The target was a carrier domain-containing protein from Actinomycetes.

Target sequence: MTDTSQPQARESIREFLGRHLSGYDIGDDENLFETGYVNSLFLLQLVVFVEETFGLEVEDGDLRRENFCSVSALTGFVAGKQAAAGAPPQP

Starting binder sequence: SIPARRRELRRERRGLVKQLRAILRVHRPPHAAFEKTKGQLEAIRDSGVAPEEAQRIIDALEAEFGKFMDKANVPAEALFEELERVDAAEAALN

The predicted pose of the binder on its target:
Amino acid sequence: MTDTSQPQARESIREFLGRHLSGYDIGDDENLFETGYVNSLFLLQLVVFVEETFGLEVEDGDLRRENFCSVSALTGFVAGKQAAAGAPPQP
Amino acid sequence: SIPARRRELRRERRGLVKQLRAILRVHRPPHAAFEKTKGQLEAIRDSGVAPEEAQRIIDALEAEFGKFMDKANVPAEALFEELERVDAAEAALN
């Protein structure tokens, strides 16, 4: 077994956040916007990061704070978008 | 009526998203240029070629980009807060 790491999406998200958290090791479910380490001003950068890093389109319906508020939220959002590639959206 | 209110909330949401997309359009190219330039400077710093000078340039770049982004971040934060309230109001109709 050569790969013992977390899913690549989670690792990329943590690396990006690490560049902006000044060494704070944020918990996976910790709310980024309510901890005082990253404020809502950062949200624009998160959208750009997600689109460019994962080759995804953050659609108008995806622009919800709940998709961007934690490592787990971001990871789940990316995984959901990747799994939905080639499948129609469903309400 | 509930269907009319839902249509109104969805229309309001589309307007908020349009404003947020306008902010992204204006700031995406400078953000991309900032990240690319910073990455190049970090590579120079980490190679050992004039690392103190590279770090000074990185610090200056970050300071100038921070001033630029401050102009976008306050309205973007406000738009996401409004989106959250609109989404909660629509969910409450169900």
């Amino acid at each position: 077994m050569t790969d013992t790491s977390q899913p690549q999406a989670r690792e990329s998200i943590r690396e990006f956040l690490g560049r902006h958290l000044s060494g704070y090791d944020i918990g996976d479910d910790e709310n980024l916007f309510e901890t005082g380490y990253v404020n809502s001003l950062f949200l624009l950068q998160l959208v750009v990061f997600v689109e460019e890093t994962f080759g995804l389109e953050v659609e108008d319906g995806d622009l919800r704070r709940e998709n961007f508020c934690s490592v787990s939220a971001l990871t789940g959002f990316v995984a959901g978008k990747q799994a939905a590639a080639g499948a129609p959206p469903q309400p | 009526s509930i269907p009319a209110r839902r249509r109104e909330l969805r229309r309001e949401r589309r307007g908020l998203v349009k404003q947020l997309r306008a902010i992204l359009r204006v700031h995406r190219p400078p953000h991309a240029a900032f990240e690319k330039t910073k990455g190049q400077l970090e590579a120079i710093r980490d190679s050992g070629v004039a690392p103190e000078e590279a770090q000074r340039i990185i610090d200056a770049l970050e300071a100038e980009f921070g001033k630029f982004m401050d102009k976008a971040n306050v309205p973007a934060e406000a738009l996401f807060e409004e989106l959250e309230r609109v989404d909660a109001a629509e969910a409450a109709l169900n």

All structures and effects on binding were computed rather than measured, and reflect a prediction model's assessment of the interface.

## F80M

F80M, in helix 2 of the binder, was predicted to leave binding about unchanged. The phenylalanine had rested against target L43 and L63, whereas methionine touched S40 and L43, and binder L20 also lost contact with target L63. A flexible hydrophobic chain appeared to be an adequate substitute for the ring. The starting design remained the current lead.

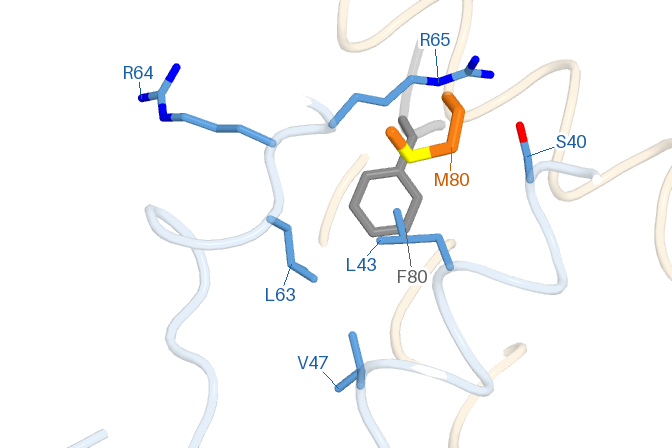
F80M beside target S40, L43 and L63, with the old side chain in gray, the new one in orange and target residues in blue. The close-ups each come from a single predicted structure, whose polar contacts are dashed; the text follows the consensus of the predictions, so the two can differ.

## N73V

Predicted affinity decreased sharply with N73V in helix 2. The asparagine had touched target L41 and hydrogen-bonded to its backbone, but the mutant could not be placed reliably on the target. Valine cannot form side-chain hydrogen bonds, so the loss of a polar anchor was a likely cause.

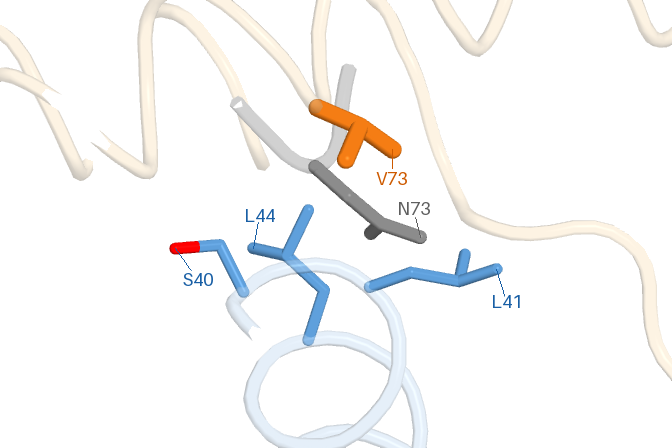
N73V with target S40, L41 and L44.

## R21E/V74W

R21E/V74W was predicted to destabilize the complex severely, and no dependable binding mode emerged. In helix 1, R21 had formed a salt bridge with target D60 and a hydrogen bond to the V58 backbone. Glutamate cannot donate that bond and would probably be repelled by D60. Binder V74, in helix 2, had made no consistent target contact, although harm from a bulky tryptophan there could not be excluded.

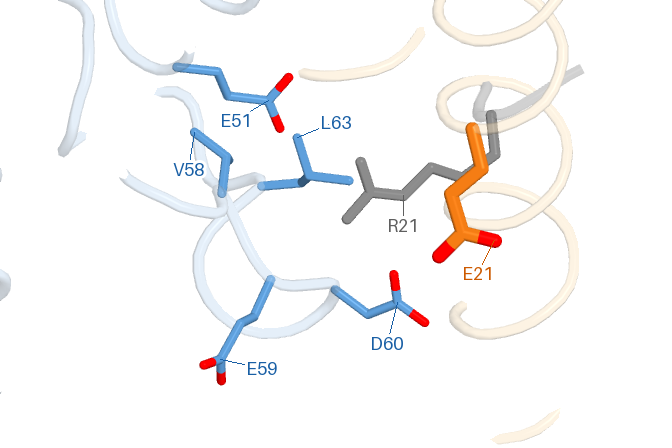
R21E, overlaid on the earlier design's pose, with target E51, V58 and D60.

## D87N

D87N, late in helix 2, was predicted to improve binding. The neutral amide stayed against target R64 but gave up the aspartate's salt bridge to it. Elsewhere, binder R13 and L83 gained contacts with target G61 and L63, respectively. Binder R13 and L20 lost their links to target L63, and binder R21 its salt bridge with target D60. These mixed changes did not clearly explain the gain. The mutant became the current lead.

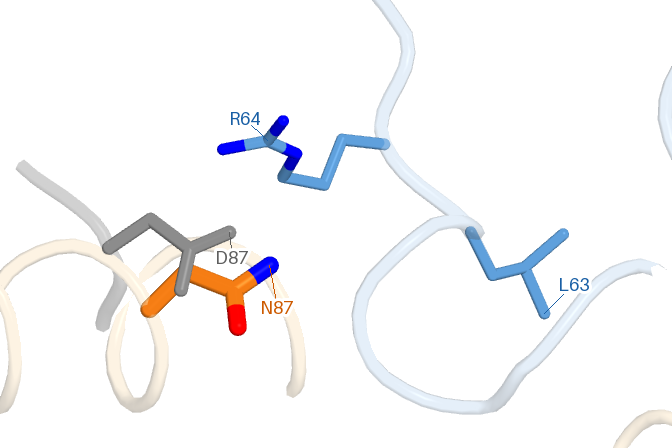
D87N next to target L63 and R64.

## L24R

In helix 1, L24R was predicted to be harmful. Leucine had contacted target L44, Q45 and V48, and arginine kept only L44 and V48. Binder R21 switched its salt bridge from target E51 to D60, while binder F80 lost contact with target L63. Another positive charge between binder R21 and R28 may have disturbed the neighboring side chains.

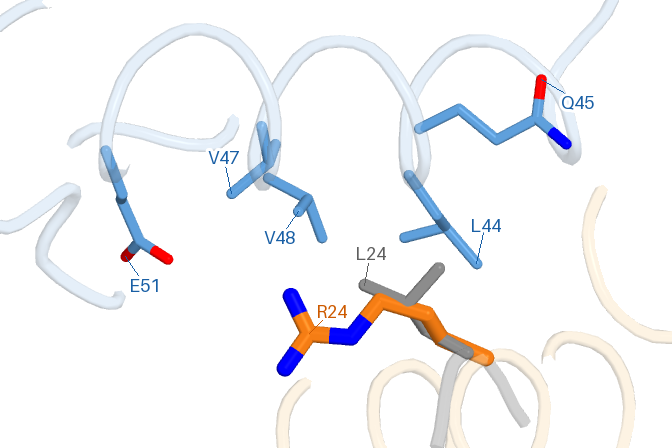
L24R facing target L44, Q45, V48 and E51.

## N73H/A76H

N73H/A76H was predicted to impair binding greatly. In the current lead, N73 touched target N39 and L41 and hydrogen-bonded to the backbone of S40 and L41, while binder A76, a turn further along helix 2, sat against S40. With both histidines present, the binder's placement became uncertain. The rings may have crowded this close approach, but their effects were not separated.

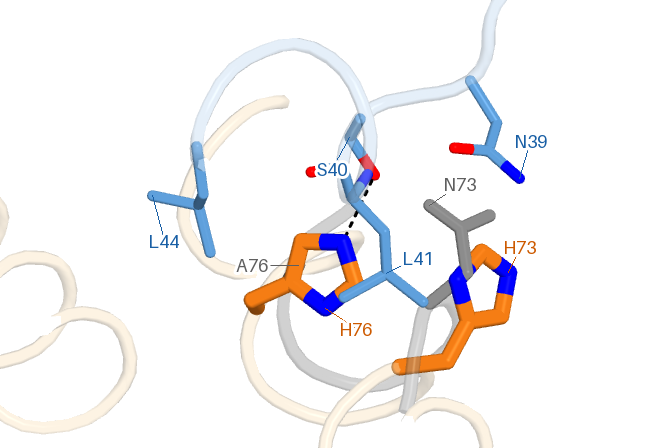
N73H/A76H around target N39, S40, L41 and L44.

## V17H/F80W

Predicted affinity decreased with V17H/F80W. In helix 1, histidine kept the valine's contacts with target D60 and L63. In helix 2, tryptophan still touched target S40, L43, L44 and L63 and added a hydrogen bond to the S40 backbone. The contacts did not explain the decline, although either larger side chain may have fitted less comfortably.

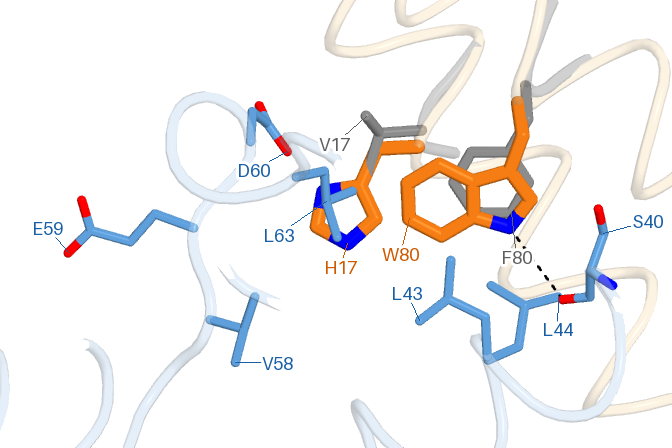
V17H/F80W with target S40, L43, L44, D60 and L63.

## N73E

N73E was predicted to be harmless, though it brought no advantage and was not carried forward. Glutamate retained the hydrogen bonds to the backbone of target S40 and L41 and added one to the S40 side chain. Its packing shifted from L41 to S40, and binder A76 lost its S40 contact. Unlike valine or histidine, both asparagine and glutamate offer a side-chain oxygen to backbone NH groups, which may explain the tolerance.

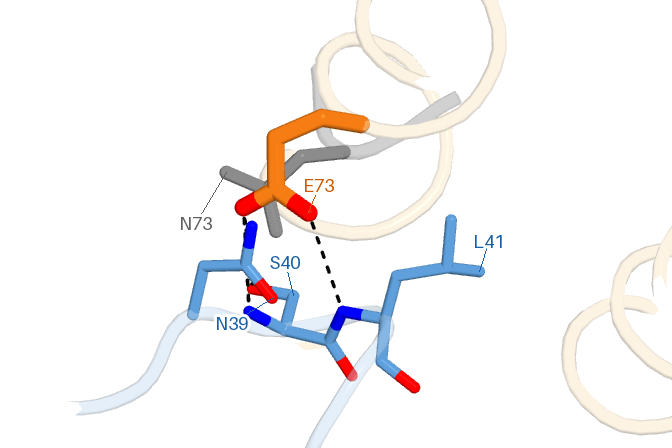
N73E alongside target N39, S40 and L41.

## L20D

A large decrease in predicted affinity followed L20D in helix 1. Leucine had lain against target L44, and the mutant yielded no well-defined complex. Aspartate probably removed a hydrophobic contact while placing a charge where it would be poorly solvated.

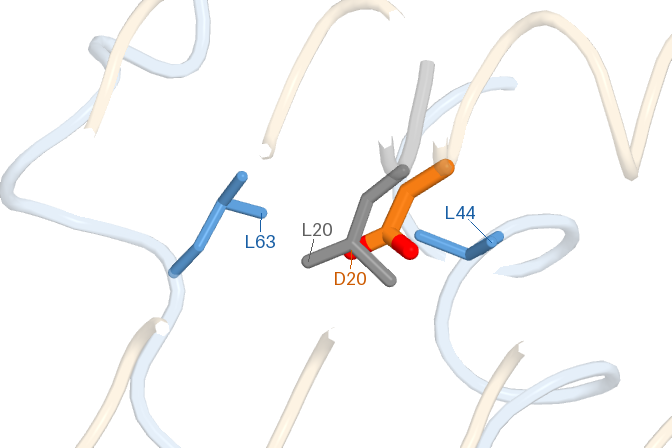
L20D near target L44 and L63.

## M69E

Predicted affinity increased with M69E in helix 2. Both side chains touched target L41. Binder H27 gained a contact with L41 as well, whereas binder R28 lost one with target V48. Glutamate may have kept its carbon atoms against the leucine while exposing its charge to water, although the contacts did not establish why it was favored. M69E joined D87N in the current lead.

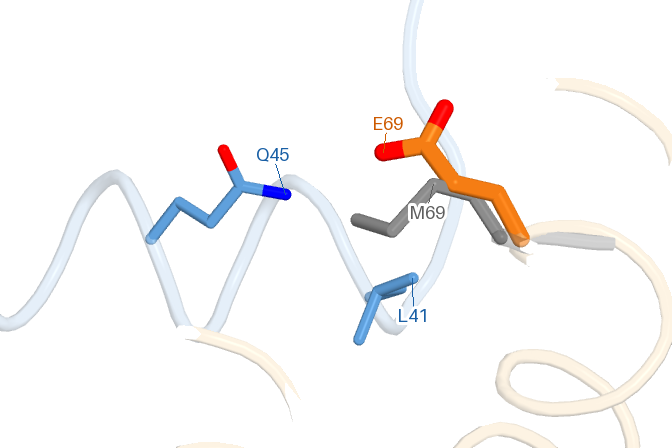
M69E with target L41 and Q45.

## E69D

Shortening the same side chain with E69D made no appreciable difference to predicted binding. Aspartate still reached target L41, and binder A72 came into contact with that residue too. Either acidic side chain seemed to suit the position, and the current lead kept E69.

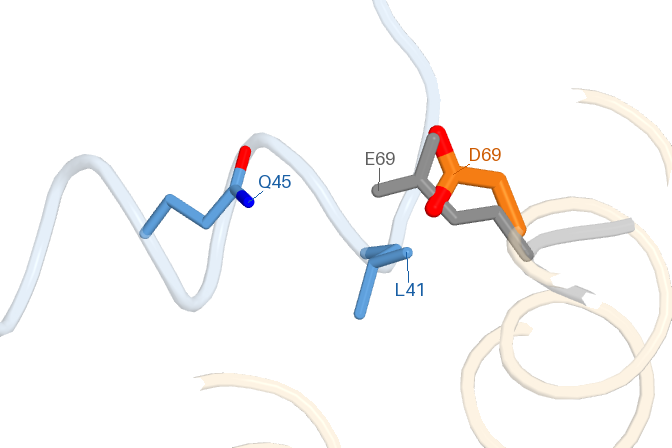
E69D beside target L41 and Q45.

## R21Y/R28Y

R21Y/R28Y, in helix 1, was predicted to be very harmful. Binder R21 had paired with target E51 and hydrogen-bonded to the V58 backbone, while binder R28 had paired with target E52. Y21 touched only target V47, and Y28 found no lasting partner. Binder L24 and A76 also lost contact with target Q45 and S40, respectively. Removing both salt bridges probably left this acidic patch without matching charge.

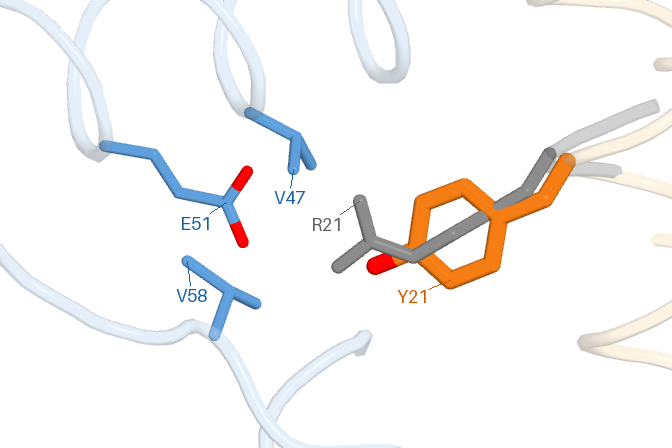
R21Y with target V47, E51 and V58.

## R28Y

R28Y alone was predicted to impair binding, though less severely than the double mutation. Tyrosine exchanged the salt bridge with target E52 for a contact with V48, and binder H31 and A72 gained contacts with target Q45 and L41, respectively. The extra packing apparently did not compensate for the lost charge pair. The comparison suggested that R21Y had added harm of its own.

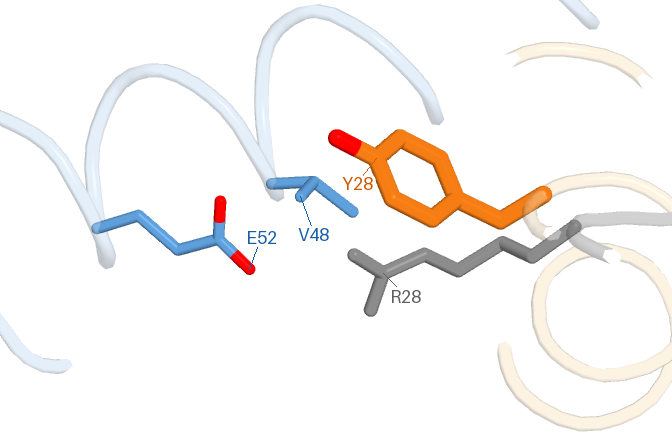
R28Y near target V48 and E52.

## F80Y

F80Y was predicted to destabilize the complex. Both rings lay against target S40, L43 and L44, but binder N73 lost its packing with target L41. The added hydroxyl may have been awkward to accommodate on this largely hydrophobic surface.

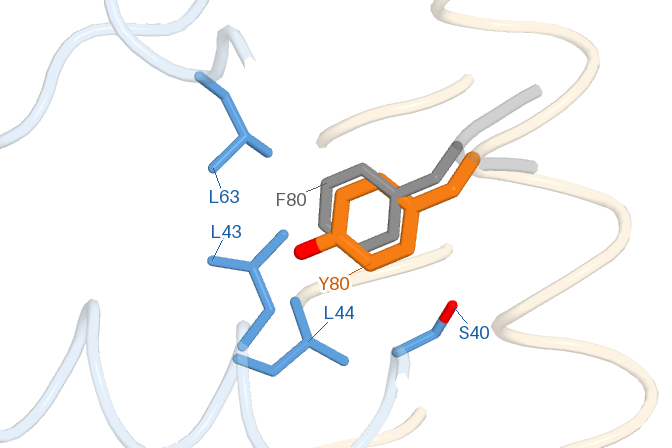
F80Y against target S40, L43 and L44.

## A76Q

Predicted affinity decreased steeply with A76Q. Alanine had sat against target S40, and with glutamine the binder had no reliable placement. Helix 2 probably passed too close to the target here to admit a larger side chain, consistent with the result for N73H/A76H.

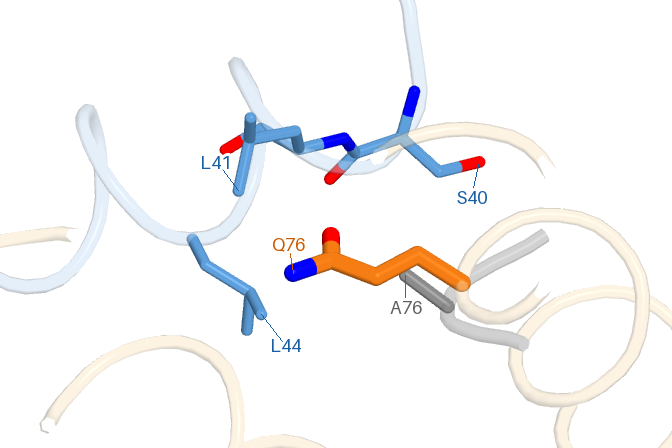
A76Q with target S40, L41 and L44.

## V17K

V17K was predicted to impair binding severely. Lysine kept the contacts with target D60 and L63 and added a salt bridge to D60 and a hydrogen bond to the V58 backbone. However, binder R21 lost its own bond to that backbone. Competition with R21 and a charge beside the hydrophobic L63 may have outweighed the new interactions.

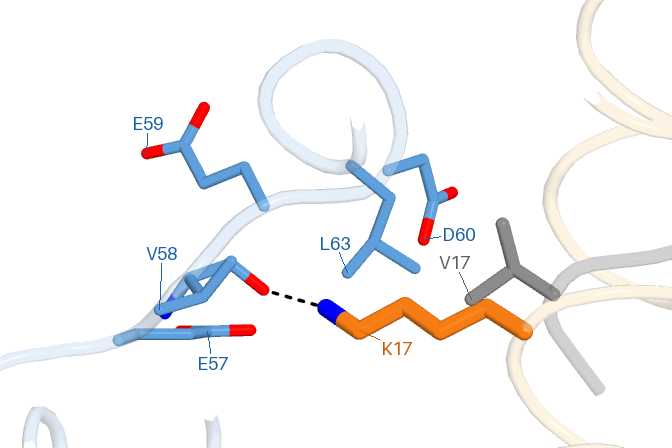
V17K alongside target V58, D60 and L63.

## L24E/F80M

L24E/F80M was predicted to stabilize the complex. Glutamate kept the leucine's contacts with target L44, Q45 and V48, while methionine retained target S40 and L43 but lost L44. Binder E77 gained a hydrogen bond to target S40. A negative charge between binder R21 and R28 may have been favorable where arginine was not. Because F80M had been tested alone only in the starting design, neither mutation could be given sole credit. Both entered the current lead.

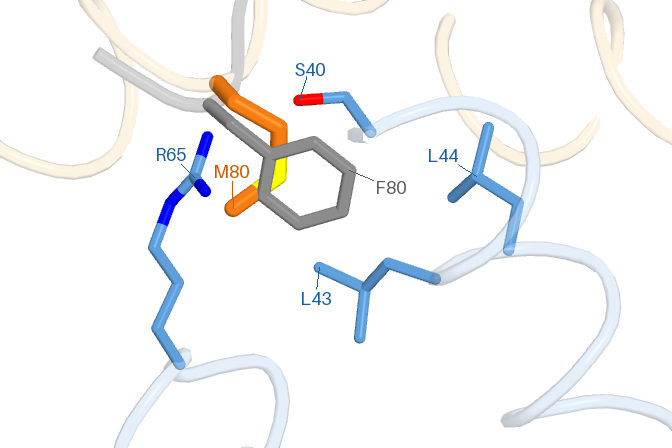
F80M with target S40, L43, L44 and R65.

## Final design and target preferences

The best design overall carried L24E/M69E/F80M/D87N and was predicted to bind far better than the starting design.

Final binder sequence: SIPARRRELRRERRGLVKQLRAIERVHRPPHAAFEKTKGQLEAIRDSGVAPEEAQRIIDALEAEFGKFEDKANVPAEALMEELERVNAAEAALN

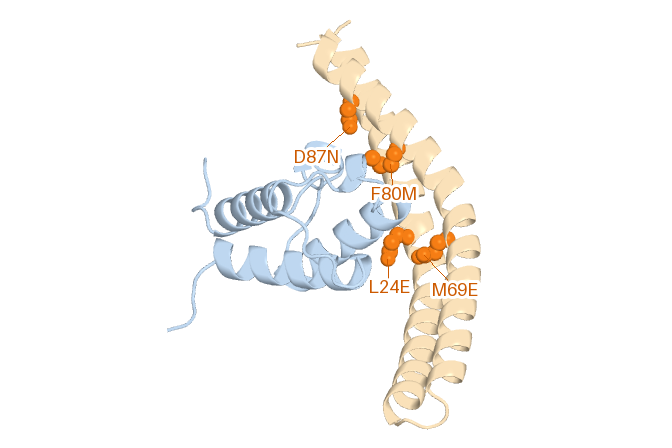
The final complex, with the target in pale blue, the binder in pale orange and side chains that differ from the start as orange spheres.

The predictions favored a binder that covered target L43, L44 and L63 with moderately sized hydrophobic side chains, supplied by V17, L20, I23, M80 and L83. Near target S40 and L41, they favored a small residue at binder position 76 and a hydrogen-bond acceptor, asparagine or glutamate, at 73. Around this center, binder R21 and R28 paired with target E51 and E52, and binder E77 and E84 with target R65. An acidic residue was preferred at binder position 69 and asparagine over aspartate at 87, while glutamate at 24 was favored together with methionine at 80.

The predictions disfavored charge at binder positions 17 and 20, arginine at 24, loss of the arginines at 21 and 28, valine at 73, added bulk at 76, and tyrosine or possibly tryptophan at 80.